# Mutational analysis of a minibinder against a Xanthomonas PKHD-type hydroxylase

The target was the PKHD-type hydroxylase xcc-b100_1388 from Xanthomonas campestris pv. campestris, possibly represented by a single domain.

Target sequence: MLLPIPDVLTPAQLSQLRERLDAADWADGRITAGHQSAQAKDNAQLPEDSPIAREASALVLDALSRSSTFFSAALPRRIYPPLFNRYSGGQSFGYHVDNAVRYDRSRGGADPVRTDVSATLFLSDPESYDGGELVIEDTYGTQSVKLPAGHLVIYPGTSLHKVMPVTRGTRVASFFWIQSMLRNDAQRRLLFELDVSIRRLTQDTPGHPSLIQLTGVYHNLLRQWADV

Starting minibinder, 63 residues: SDEEELRELTKDPQLRFEYRFILFFFSRGPDIDYLEEFFQRLARDDEQRRLTRAAFRRLRRAQ

Backbone model:
Amino acid sequence: MLLPIPDVLTPAQLSQLRERLDAADWADGRITAGHQSAQAKDNAQLPEDSPIAREASALVLDALSRSSTFFSAALPRRIYPPLFNRYSGGQSFGYHVDNAVRYDRSRGGADPVRTDVSATLFLSDPESYDGGELVIEDTYGTQSVKLPAGHLVIYPGTSLHKVMPVTRGTRVASFFWIQSMLRNDAQRRLLFELDVSIRRLTQDTPGHPSLIQLTGVYHNLLRQWADV
Amino acid sequence: SDEEELRELTKDPQLRFEYRFILFFFSRGPDIDYLEEFFQRLARDDEQRRLTRAAFRRLRRAQ
Repeated sequence: MLLPIPDVLTPAQLSQLRERLDAADWADGRITAGHQSAQAKDNAQLPEDSPIAREASALVLDALSRSSTFFSAALPRRIYPPLFNRYSGGQSFGYHVDNAVRYDRSRGGADPVRTDVSATLFLSDPESYDGGELVIEDTYGTQSVKLPAGHLVIYPGTSLHKVMPVTRGTRVASFFWIQSMLRNDAQRRLLFELDVSIRRLTQDTPGHPSLIQLTGVYHNLLRQWADV
Repeated sequence: SDEEELRELTKDPQLRFEYRFILFFFSRGPDIDYLEEFFQRLARDDEQRRLTRAAFRRLRRAQ
């Protein structure tokens, strides 16, 4: 499921985050690429072990933890600590599929995170740069995504995707992966749509007896499908 | 106390994220015993088990 989630960051949070990132020392983005994607990747990335990266990552994680839509859609079991990239001067990232597993080394070990869901948090206003669309191949064709600063998009970790060349200005984003409680994208979409429907009915028709039954269906499906 | 343990655990951004995820599910309102068992099965280490226990003890007292 490809889902835009608006306003994950407030304007104050976005400003705070950008001040830190704009002052950081950016490195060659190929430091996080797998073998196949290293051939296609041309960008800059903030080293994930830097103090600025850790502070910025914690800010993004805090903002995500306040988004009911993110929780409902992703059903997160683990989140890879958010990373940061930057594109300018014609830089791009050609078509690729992300690694199936990433290893989180932020806690001293090598903790595996399955990449069930990919995420991009846009940190540049779309008017401030040319190109830089996130292009995602899905079942029904090609989707092009370029969101306002502070907006998130999530999409299946199995998706073939690219970033179009940034021919003017600078595109700054956070990117990360979610290991979901559910491996299957279609099952996540069904639970998300059911949860949205239950909440809408609760608002429109509070106390309707079918809400008890629908909530029961939600949790029975979660019991059946969750990877515990 | 469980309240002190919860405050200490949630200083860590990852555990605070997980605590808020528990609150998200609790707000969607099924059986609190079911939810506690569910999150205990998801916990992969002692910190997550401690967080889950402290969170649900606080939630039960608030009922």

The target site comprised a nonpolar surface, including Leu61, Phe71, Leu75, Pro76, Met181 and Leu222, bordered by Asp62, Asp195, His219 and several arginines. The binder approached it mainly through helices 2 and 3. All structures and outcomes were computed, and none was measured experimentally. Each variant was made from and compared with the parent, the best design at that point.

## 1. G29N and R44Y

As a result of G29N and R44Y, predicted affinity increased. Binder loop residue Gly29 had no stable target contact, whereas Asn29 lay against target Thr215 and hydrogen-bonded to His219, as binder Tyr34 now did too. In another loop, Tyr44 kept the contact with target Arg78 while removing a like-charge pairing. Either change could have contributed, and both were carried forward.

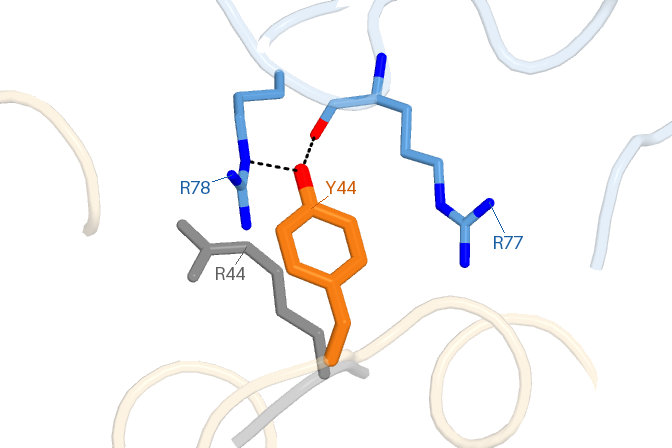
R44Y is shown with the old side chain in gray, the new one in orange, and target Arg77 and Arg78 in blue. Only one of the repeated predictions is pictured each time, with dashes for its possible hydrogen bonds; only those that persist from model to model count as bonds in the text.

## 2. R20I and Y44E

According to the structural model, R20I with Y44E greatly decreased binding. In helix 2, Ile20 still touched target Ser65 and Phe71 but lost the arginine's salt bridge to Asp62 and hydrogen bond to Ser65. Binder Arg16 also lost its bridge to Asp62. Glu44 formed salt bridges with target Arg77 and Arg78, so new charge pairs evidently did not ensure a gain. The parent was retained.

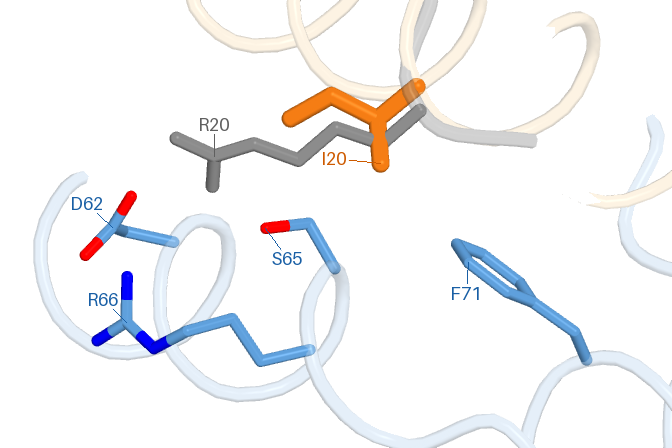
R20I is shown with target Asp62, Ser65, Arg66 and Phe71.

## 3. F25W and Y44R

Introduced into the parent, F25W and Y44R severely impaired predicted binding. Trp25, in helix 2, gained target Met181 and Tyr218 but lost His219, while binder Asn29 and Tyr34 lost interactions with that histidine. The larger ring may have disturbed this region, although Arg44 also restored a positive charge beside target Arg78. Neither mutation was kept.

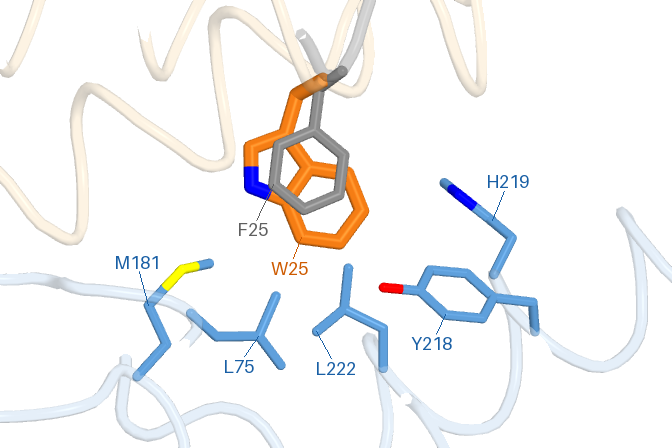
F25W is shown with target Leu75, Met181, Tyr218, His219 and Leu222.

## 4. P13S and F24Y

Per the model, P13S with F24Y probably did not alter affinity. Both lay in helix 2, where Ser13 touched target Ala58 as proline had. Tyr24 remained against target Ser68 and Phe71, losing Ser72 but hydrogen-bonding to Asp195. That bond may only have repaid the cost of removing water from the hydroxyl. The parent was unchanged.

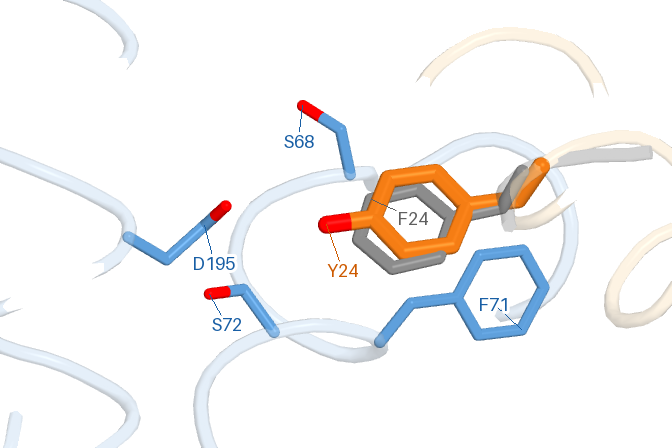
F24Y is shown with target Ser68, Phe71, Ser72 and Asp195.

## 5. E47R

In the calculations, E47R appeared to be neutral. This helix 4 mutation replaced a salt bridge to target Arg107 with a like-charge pairing, and binder Arg16 lost its bridge to target Asp62. The tolerance suggested that these charge pairs contributed little. Glu47 was retained.

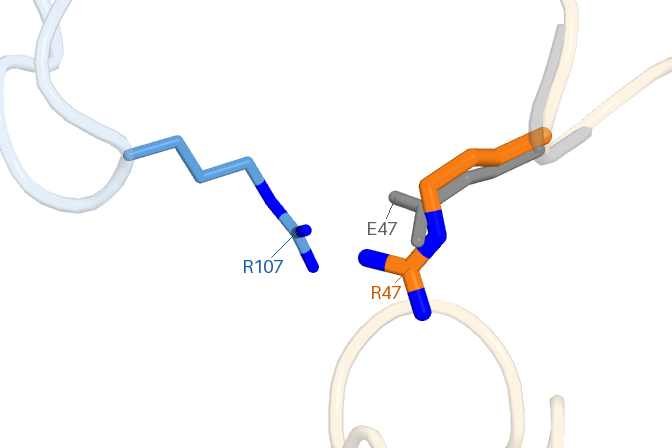
E47R is shown with target Arg107.

## 6. F21Y and R41I

With F21Y and R41I, computed affinity decreased. Tyr21, in helix 2, met the same target residues as phenylalanine (Phe71, Leu75, Pro76 and Met181) but gained no hydrogen bond to them. In helix 3, Ile41 settled against target Val228, which arginine had only grazed, while binder Leu42 lost that contact. An unpaired hydroxyl in nonpolar surroundings was a plausible cost, though it was not isolated. Both mutations were discarded.

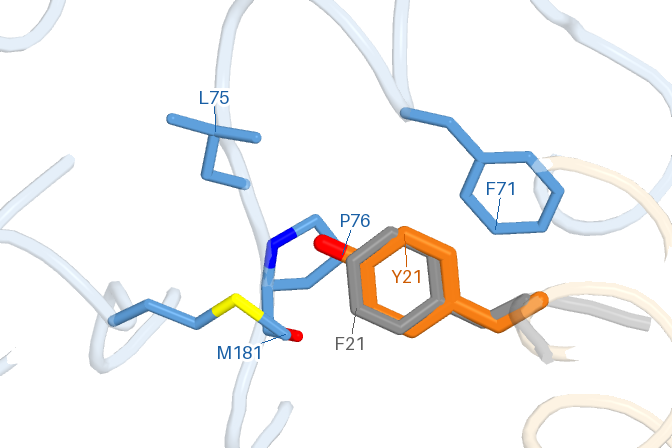
F21Y is shown with target Phe71, Leu75, Pro76 and Met181.

## 7. R20Q

According to the model, R20Q left binding essentially unaffected. Gln20 stayed against target Ser65 and Phe71, giving up the Asp62 salt bridge and Ser65 hydrogen bond but also the like charge near Arg66. Losing those bonds was therefore unlikely, alone, to explain variant 2. Arg20 was kept.

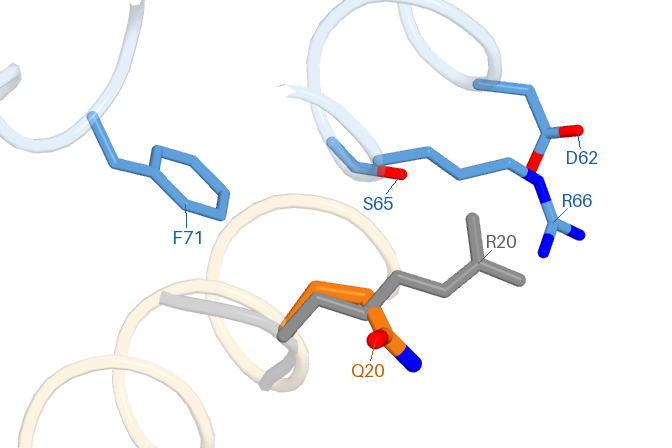
R20Q is shown with target Asp62, Ser65, Arg66 and Phe71.

## 8. F21R and F24I

Swapped into the parent, F21R and F24I impaired modelled binding. Arg21 hydrogen-bonded to the target backbone at Pro76 and Arg77 but lost nonpolar contact with Leu75 and Pro76. Ile24 reached target Phe71 but no longer Ser68 or Ser72. The new polar bonds apparently could not replace the surface covered by the aromatic rings, and the parent stood.

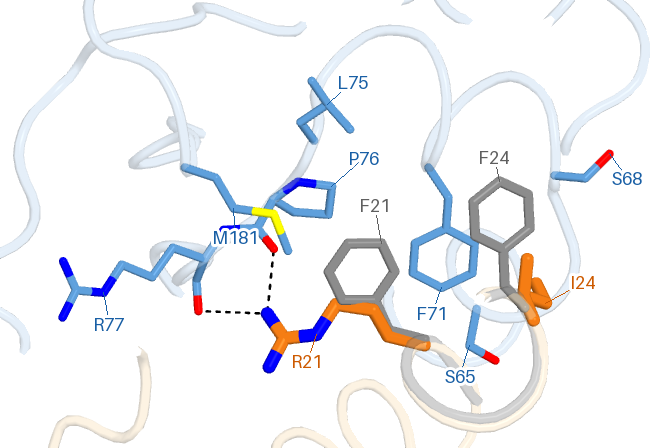
F21R and F24I are shown with target Ser68, Phe71, Leu75, Pro76, Arg77 and Met181.

## 9. R28S

R28S appeared neutral in the predictions. Arg28, at the end of helix 2, had formed a salt bridge with target Asp195 while lying against the like-charged Arg199. Ser28 only brushed target Arg199 and Thr215, and binder Phe24 picked up contact with Arg199. Lost attraction and relieved repulsion may have cancelled. The mutation was not adopted.

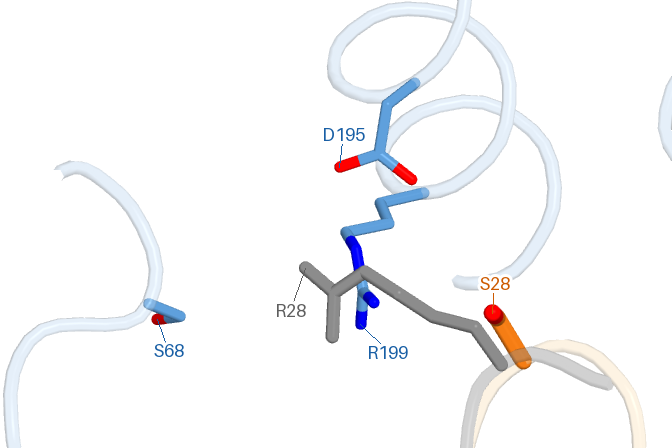
R28S is shown with target Ser68, Asp195 and Arg199.

## 10. F25G and D45Y

As a result of F25G and D45Y, predicted affinity fell sharply. In the parent, Phe25 had rested on target Leu75, His219 and Leu222, and loop residue Asp45 had paired with target Arg107. The variant could not be placed reliably on the target, so its contacts were unknown. Either loss might have mattered, and both mutations were dropped.

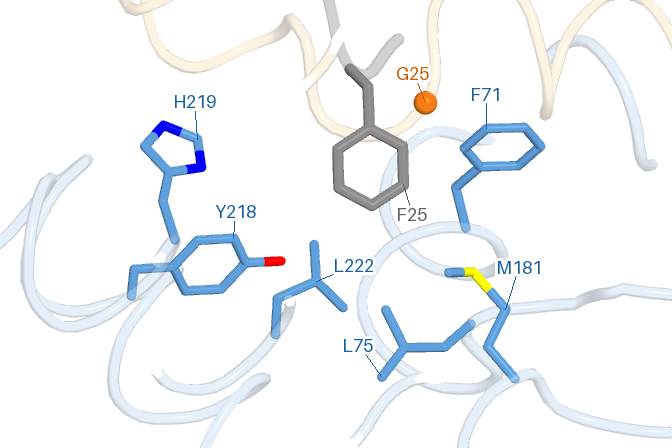
F25G is shown with target Phe71, Leu75, Met181, Tyr218, His219 and Leu222.

## 11. R28Q

The structural model indicated that R28Q left binding about the same. Gln28 exchanged the salt bridge for hydrogen bonds to target Asp195 and His219, and touched Arg199 and Tyr218. Since arginine, serine and glutamine fared alike, this position seemed permissive despite its varied contacts. The parent was retained.

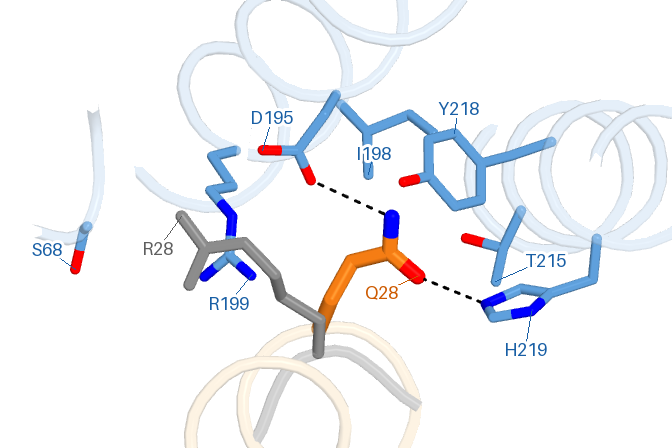
R28Q is shown with target Asp195, Arg199, Tyr218 and His219.

## 12. Y34M and L42F

Placed in the parent, Y34M and L42F did not appreciably alter predicted binding. Within helix 3, Met34 still touched target His219 but lost the hydrogen bond to it and the contact with Arg223. Phe42 kept the leucine's contacts and extended over target Arg77, Ala226 and Asp227. The effects may have offset each other or both been small. Neither mutation was carried forward.

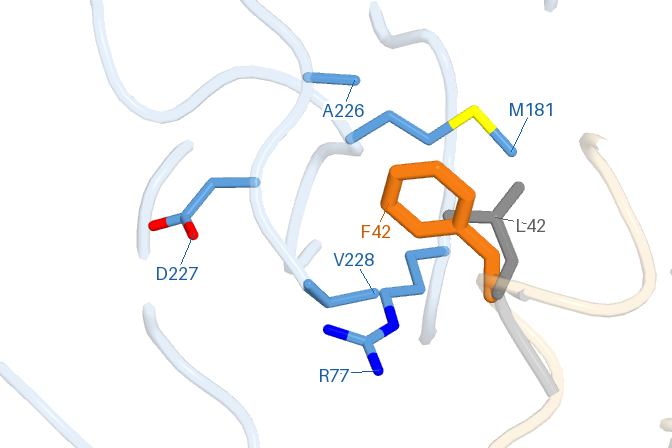
L42F is shown with target Arg77, Met181, Ala226, Asp227 and Val228.

## 13. F17V

Per the model, F17V probably raised affinity slightly. Phe17, in helix 2, had contacted target Leu64, Ser65, Phe70, Phe71, Pro76 and Ile79. Val17 kept only Ser65 and Phe71 but gained Leu61, as did binder Pro13. The smaller side chain may have let this end of the helix sit more comfortably, although the contacts did not clearly explain the gain. This variant became the parent.

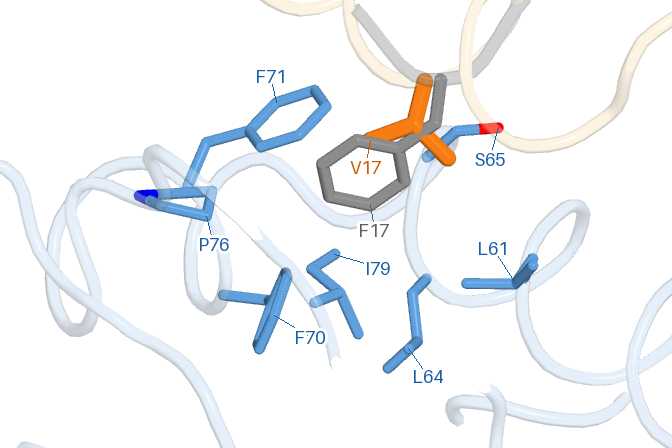
F17V is shown with target Leu61, Leu64, Ser65, Phe70, Phe71, Pro76 and Ile79.

## 14. R20W and F21M

In the calculations, R20W with F21M appeared to be neutral. Trp20 covered target Ser65, Arg66 and Phe71 without the arginine's polar bonds or charge. Met21 kept target Phe71, Pro76 and Met181 but lost Leu75. In this pairing at least, a flexible nonpolar side chain seemed able to stand in for the ring at position 21. The parent was unchanged.

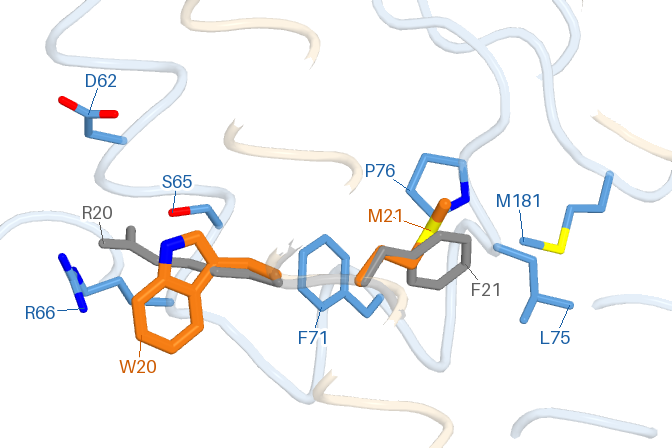
R20W and F21M are shown with target Asp62, Ser65, Arg66, Phe71, Leu75, Pro76 and Met181.

## 15. Y44R

With Y44R, predicted affinity held. Arg44 lay against target Arg78 as tyrosine had, despite the like charge, and added a hydrogen bond to the Arg77 backbone. Although the parent had since changed, this neutral reversion pointed to G29N as the likelier source of the gain in variant 1, and to F25W for the loss in variant 3. Tyr44 was kept.

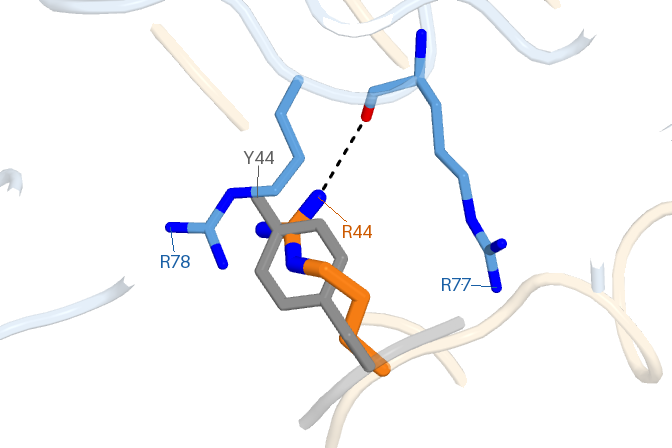
Y44R is shown with target Arg77 and Arg78.

## 16. F25G

According to the structural model, F25G alone greatly decreased binding. Phe25 had spanned target Leu75, Tyr218, His219 and Leu222, and without it no dependable bound arrangement emerged. D45Y was thus not needed for a loss like that in variant 10. Glycine probably removed a hydrophobic anchor and may also have destabilized helix 2. The mutation was rejected.

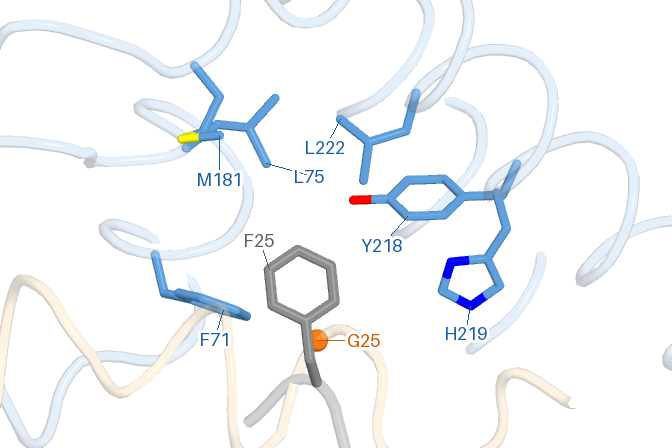
F25G is shown with target Phe71, Leu75, Met181, Tyr218, His219 and Leu222.

## 17. E18R and L42M

Introduced into the parent, E18R and L42M slightly boosted predicted binding. Glu18, in helix 2, had made no persistent contact, whereas Arg18 hydrogen-bonded to the backbone of target Arg77. Met42 preserved the main-chain bond to Arg77 and the contacts with target Met181 and Val228, while shifting its packing from Arg77 to Ala226. The contributions were not separated, and both mutations were kept.

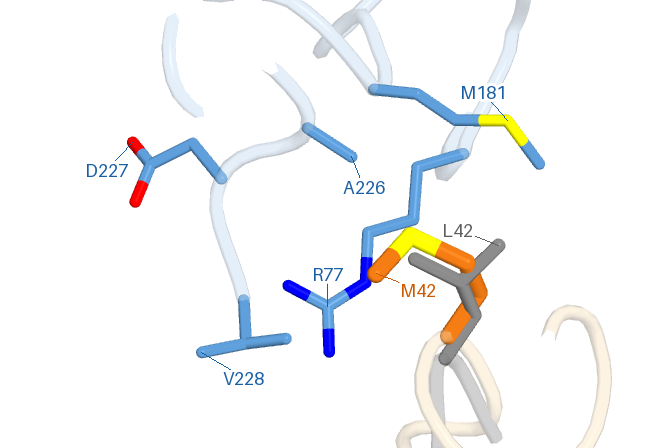
L42M is shown with target Arg77, Met181, Ala226, Asp227 and Val228.

## Final design and target preferences

Variant 17 was the best design overall, carrying F17V, E18R, G29N, L42M and R44Y. It was predicted to bind far better than the starting design, with a confidently modelled interface.

Final sequence: SDEEELRELTKDPQLRVRYRFILFFFSRNPDIDYLEEFFQRMAYDDEQRRLTRAAFRRLRRAQ

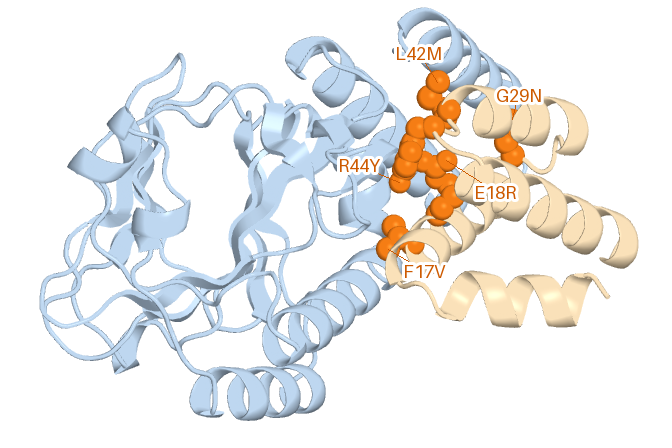
The final complex is shown with the target in pale blue, the binder in pale orange, and side chains that differ from the start as orange spheres.

The predictions favored a nonpolar face on binder helix 2, with Phe21, Phe24 and Phe25 covering the target surface around Phe71, Leu75 and Leu222. Phe25 was the clearest anchor. Position 21 accepted methionine and position 24 tyrosine, each within a double mutant, while valine was slightly preferred to phenylalanine at position 17. On helix 3, Phe38 and a hydrophobic residue at position 42 covered target Met181 and Ala226, although Phe38 was never varied.

Around this core, the favored designs hydrogen-bonded to target His219 through Asn29 and Tyr34, and to the target Arg77 backbone through Arg18, though no variant isolated these bonds. Binder positions 20, 28, 44 and 47 each tolerated a change of charge, so individual charge pairs seemed to offer little. The predictions argued most firmly against glycine at position 25. With less certainty about the mutation responsible, they also disfavored tryptophan there, tyrosine or arginine at position 21, isoleucine at position 24, and Ile20 combined with Glu44.